Minibinder variants against a Biomphalaria poly(ADP-ribose) polymerase

Target sequence, possibly one domain of the enzyme: MDLYNPQGHQNEQNLFHGTSPQPIPQINETGFNRSYCGVNGTVYGKGVYFAVNASYSEKYAVPDEQGNKYMYRVKALTGEFIETNQETKYLPKKTGSNRPYDSGGNSNRGIYVIFHDAQVYPEYLITF

Starting binder: LRIYRFNFDDPKFEEKLKKFEEAMKSKDDELYEKSLRELEEVYKEKLRENAKKLAEEIKVVLSSQ

In the starting complex, the binder's short strand paired with the target's E123, L125 and T127 through backbone hydrogen bonds. Its first helix lay across target L77 and Y121 and reached the loop carrying R99, while its second ran past target H116, A118 and N28. All structures and binding effects here are computed predictions, not experimental findings. Each variant was made from the running best and compared with it, and every substitution is in the binder.

The first variant, I3M, A23K and M24F, ranked far lower. I3 had rested on target Y124 and M24 on L77 and D102, while the backbones of A23 and M24 hydrogen-bonded to target R99. Lysine beside that arginine, or a rigid ring replacing methionine, may have fitted poorly, but the model could not place the variant reliably.

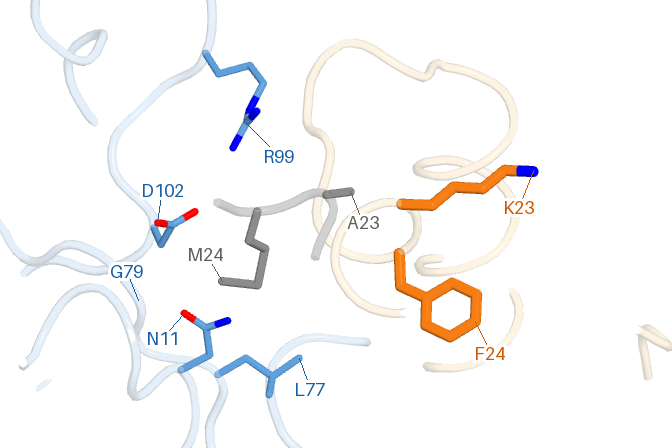
M24F and A23K overlaid on the earlier pose near target L77, R99 and D102, with old side chains gray, new ones orange and target residues blue. These views use one predicted model apiece and draw its polar contacts as dashes; only those that persist from model to model count as bonds in the text.

F13L, F20Y and A23M together also underperformed badly in silico. The substitutions removed the ring touching target Y121, added a hydroxyl near hydrophobic L77 and enlarged the residue by R99. With no dependable pose, their effects could not be separated.

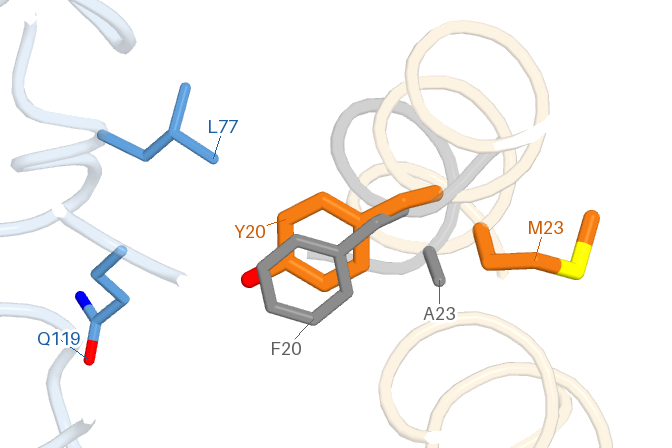
F20Y and A23M with target L77 and Q119.

With L1F, F13L and L17Y, predicted affinity was lower. F1 settled against target F128, and Y17 kept its contacts with L77 and Y121 while adding a hydrogen bond to E12. However, L13 lost steady contact with the target, and binder E21 lost its hold on target N11 and E12. Those losses may have outweighed the gains.

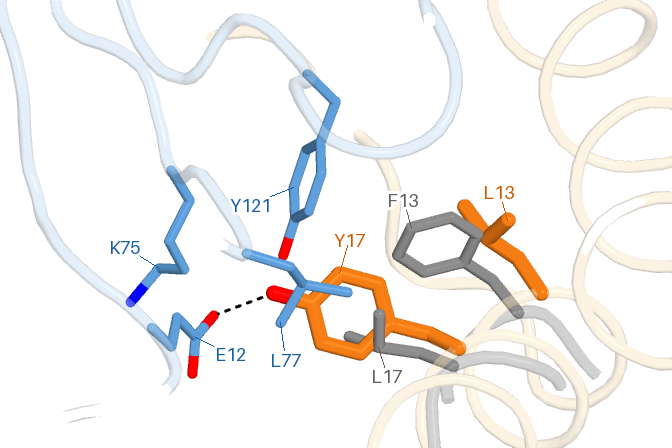
L17Y and F13L with target E12, L77 and Y121.

F6R alone made binding much less likely, by the model, and left the pose uncertain. Just past the binder's strand, F6 had nestled among target N28, Y72, P122, E123 and Y124. A flexible, charged side chain was probably a poor substitute in this partly aromatic pocket.

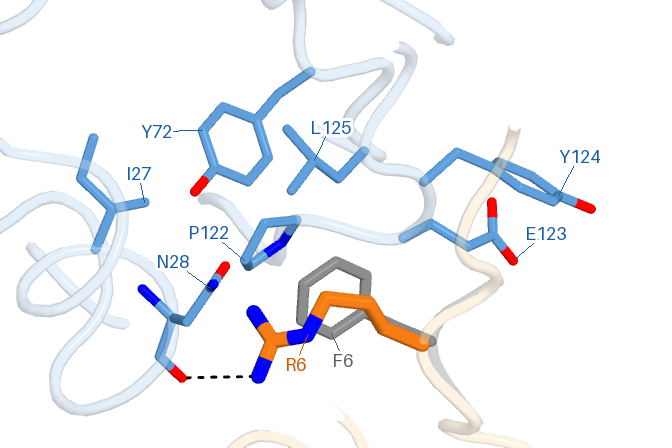
F6R with target N28, Y72, P122, E123 and Y124.

The combination R2Q, F13I and E21Q ranked lower. R2 had paired with target T127 through its backbone, and F13 had touched Y121. Neutralizing E21 should have eased repulsion from target E12, but the predicted complex was too uncertain to show any such benefit.

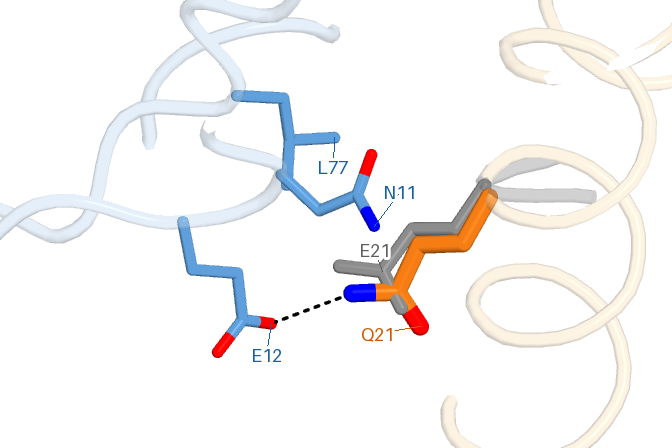
E21Q with target N11, E12 and L77.

Predicted affinity fell steeply with A23M, L36A and L39A, and no reliable pose emerged. The leucines had anchored the second helix against target H116 and A118. Shortening both plausibly removed useful hydrophobic surface, although A23M may have contributed.

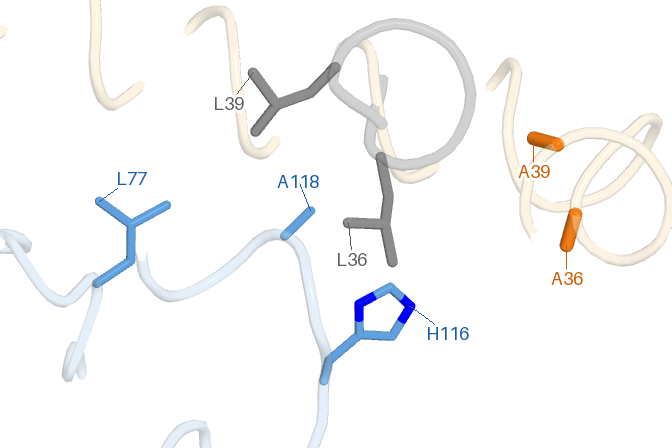
L39A and L36A overlaid on the earlier pose near target H116 and A118.

R5L underperformed in silico. R5, in the binder's strand, had lain against target Y124, and arginine can stack along an aromatic ring in a way leucine cannot. That explanation remained tentative because the variant's placement was unresolved.

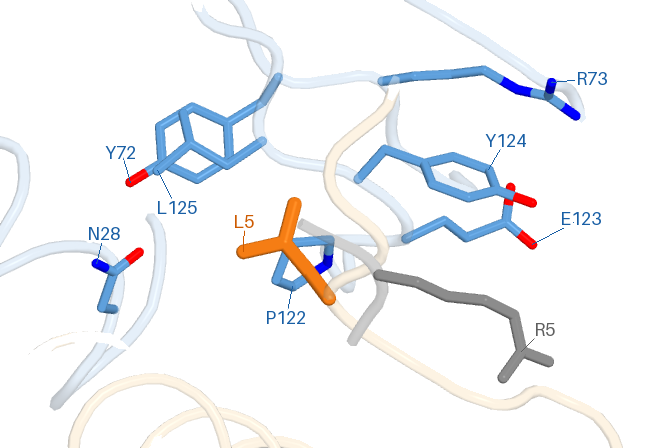
R5L overlaid on the earlier pose near target E123, Y124 and L125.

A variant carrying L1I, Y32D and L39I ranked far lower, again without a trustworthy pose. L1 had only grazed the target's last residues, whereas Y32 had leaned on R99 and L39 on A118. Aspartate offered R99 an opposite charge but gave up the ring, and isoleucine is less favorable in a helix than leucine. Either might have mattered.

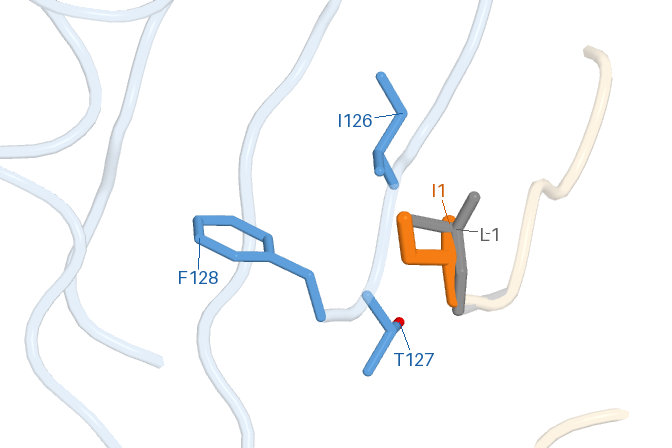
L1I with target I126, T127 and F128.

F8Y left predicted affinity about the same. The ring at this loop position stayed against target Y121 and P122, and the tyrosine added a hydrogen bond to the P122 backbone. That bond may merely have repaid the cost of taking a polar group out of water.

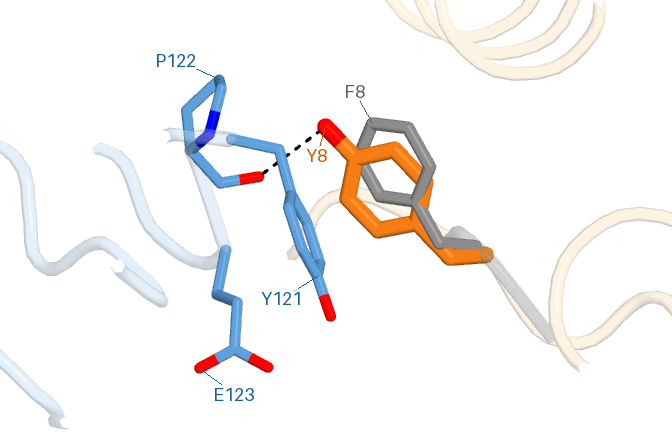
F8Y with target Y121, P122 and E123.

Y4F outperformed the starting design in silico and became the running best. The strand's backbone pairing with target L125 persisted, and binder F6 now touched L125 too. Meanwhile, binder E21 lost contact with target N11 and E12, and binder E40 with target A118. A less polar ring may have suited the neighborhood of L125, but the contacts did not clearly explain the gain.

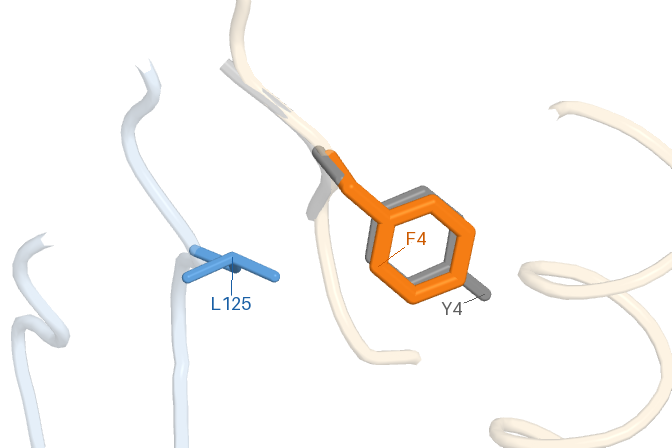
Y4F with target L125.

Next came F6L, F13M and A23M, which ranked far lower and could not be positioned with confidence. This set removed the rings from both the target's Y72 pocket and its Y121 surface. Losing flat packing faces was a plausible cause, though no substitution was isolated.

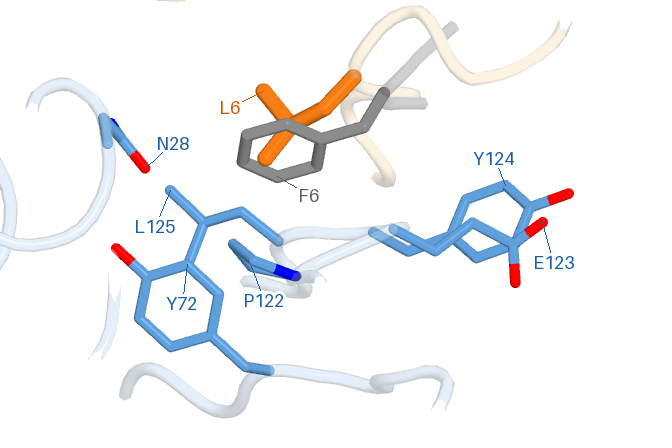
F6L with target Y72, P122, Y124 and L125.

With R2H, E14R and K27R, predicted affinity was higher, and all three were carried forward. H2 kept the backbone pairing with target T127. E14 had made no steady contact, but R14 formed a salt bridge with target E12 and hydrogen bonds to H9, Y121 and the G8 backbone. K27 had only brushed target R99, whereas R27 formed a salt bridge with E80 and bonded to the T95 backbone, despite the nearby positive charges of K94 and R99. The arginines' pairing with acidic residues probably helped, though their separate contributions were unknown.

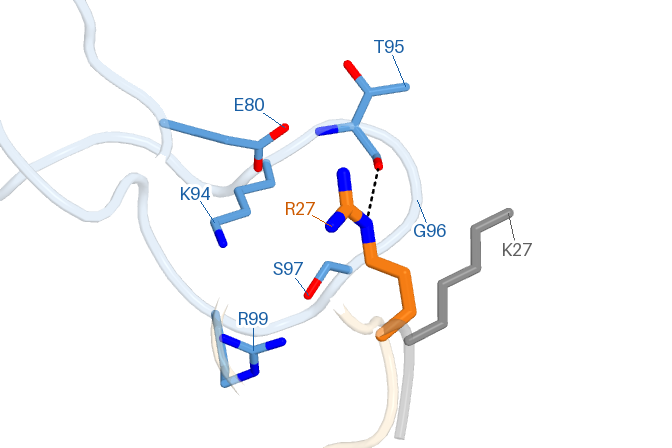
K27R with target E80, K94, T95 and R99.

F13Y, L54Y and A55K ranked higher again, giving a new running best. Y13 preserved the aromatic contact with target Y121, and the larger Y54 rested on L125, which leucine had scarcely reached. Like the alanine before it, K55 made no steady contact. Binder Y43 also gained contact with target G31 and a hydrogen bond to the D117 backbone, so the benefit may have come from a better-seated second helix.

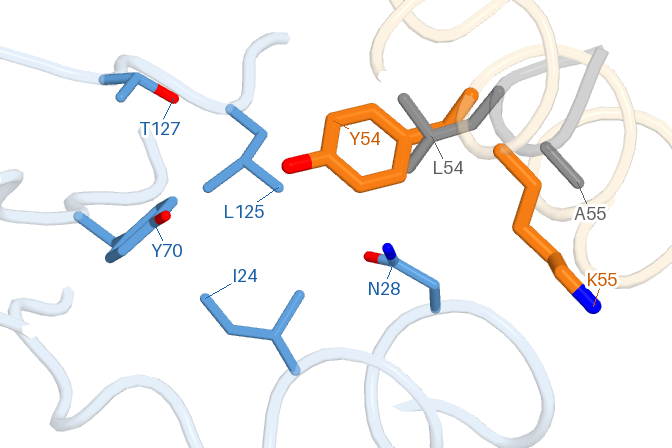
L54Y and A55K with target I24, N28 and L125.

M24N was less likely to bind, by the model. Asparagine kept the backbone bond to target R99 and hydrogen-bonded to D102, but gave up methionine's packing against L77 and the backbone bond to K94. Binder R27 also lost its salt bridge with target E80. The position appeared to need a longer, nonpolar side chain more than another polar bond.

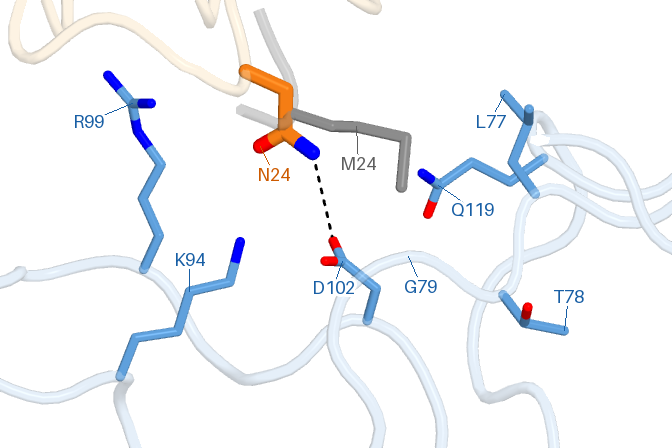
M24N with target L77, K94, R99 and D102.

F20V, E21Q and Y54W ranked about level with the running best and were not kept. V20 still touched target L77 but no longer Q119, and Q21 lost the hydrogen bond to N11. W54 spread beyond target L125 onto I24, P25 and N28. Gains and losses may have cancelled.

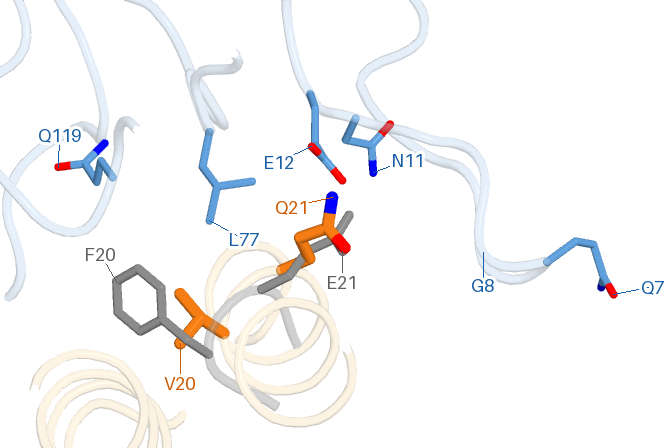
E21Q and F20V with target N11, L77 and Q119.

L1Y, F6L and R27H underperformed by a wide margin in silico. Y1 kept the contact with target F128. L6 retained its backbone pairing but no longer reached target N28, Y124 or L125, and H27 lost the bonds to E80 and T95. Both the underfilled pocket and the missing salt bridge were plausible causes.

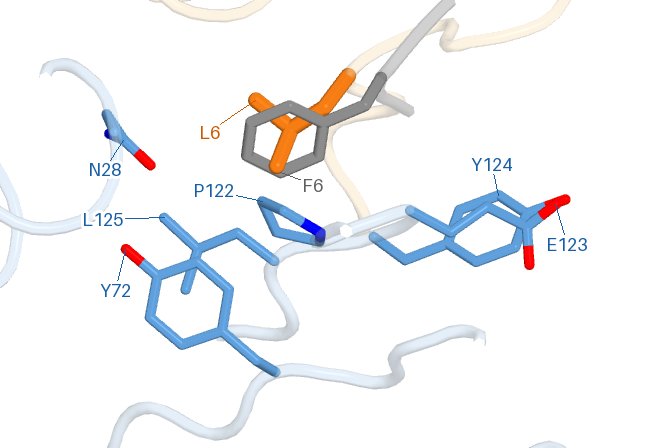
F6L with target N28, Y72, Y124 and L125.

Predicted affinity was far lower with F8H. Histidine touched target Y121 but lost P122, while binder F6 lost target L125 and binder R14 lost its bonds to target E12 and Y121. Since tyrosine had been tolerated, this site seemed to require a larger, more hydrophobic ring than histidine's.

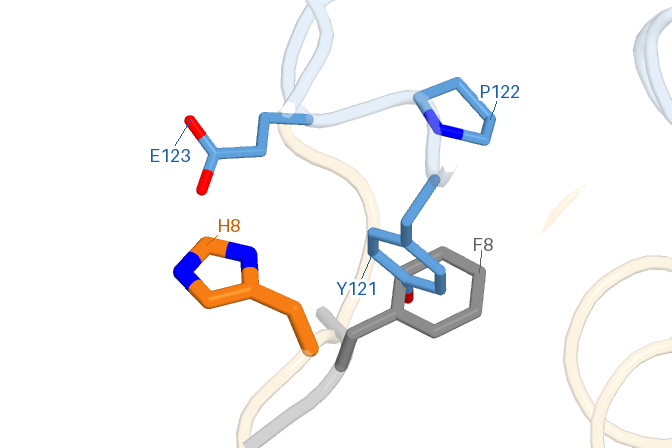
F8H with target Y121, P122 and E123.

L36V made no clear difference to the ranking and was not adopted. Valine still met target H116, although binder Y43 lost contact with target G31. A smaller hydrophobic side chain apparently sufficed here.

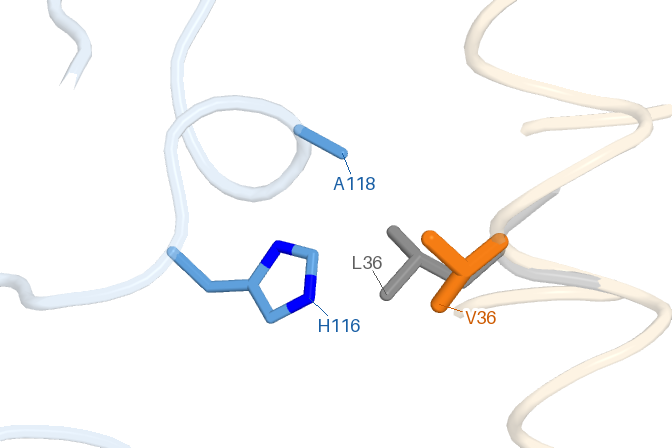
L36V with target H116 and A118.

The best design overall carried R2H, Y4F, F13Y, E14R, K27R, L54Y and A55K. It ranked far higher than the start, and its interface was predicted with confidence.

Final binder: LHIFRFNFDDPKYREKLKKFEEAMKSRDDELYEKSLRELEEVYKEKLRENAKKYKEEIKVVLSSQ

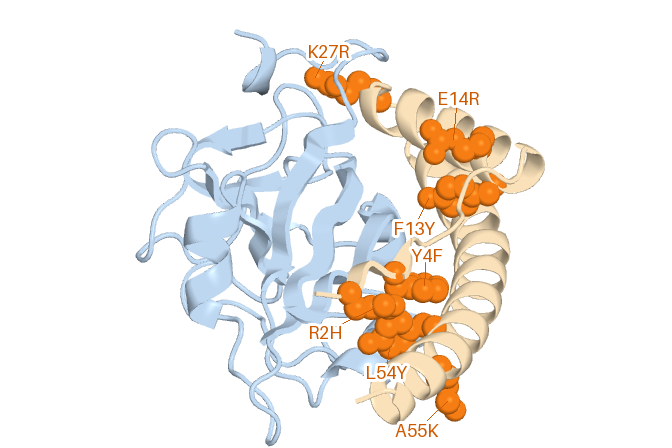
The final complex, with the target pale blue, the binder pale orange and side chains that differ from the start as orange spheres.

The predictions favor a binder strand paired with target E123 to T127, with phenylalanine at binder position 4 and arginine kept at 5. They favor phenylalanine at 6 for the pocket around target Y72, phenylalanine or tyrosine at 8 against Y121 and P122, and methionine at 24 beside L77. On evidence from combined substitutions only, they also favor an aromatic residue at 13 against target Y121, arginines at 14 and 27 facing E12 and E80, and a large ring at 54 over L125. Binder L17, F20, L39 and Y43 supplied further modelled packing, and position 36 accepted leucine or valine.

The predictions argue against leucine at binder position 5, arginine at 6, histidine at 8 and asparagine at 24. Leucine at 6, nonaromatic residues at 13 and larger residues at 23 also warrant caution, since they appeared only in lower-ranked variants, though always with other changes. An extra hydrogen bond did not reliably raise predicted affinity, especially when existing packing was lost.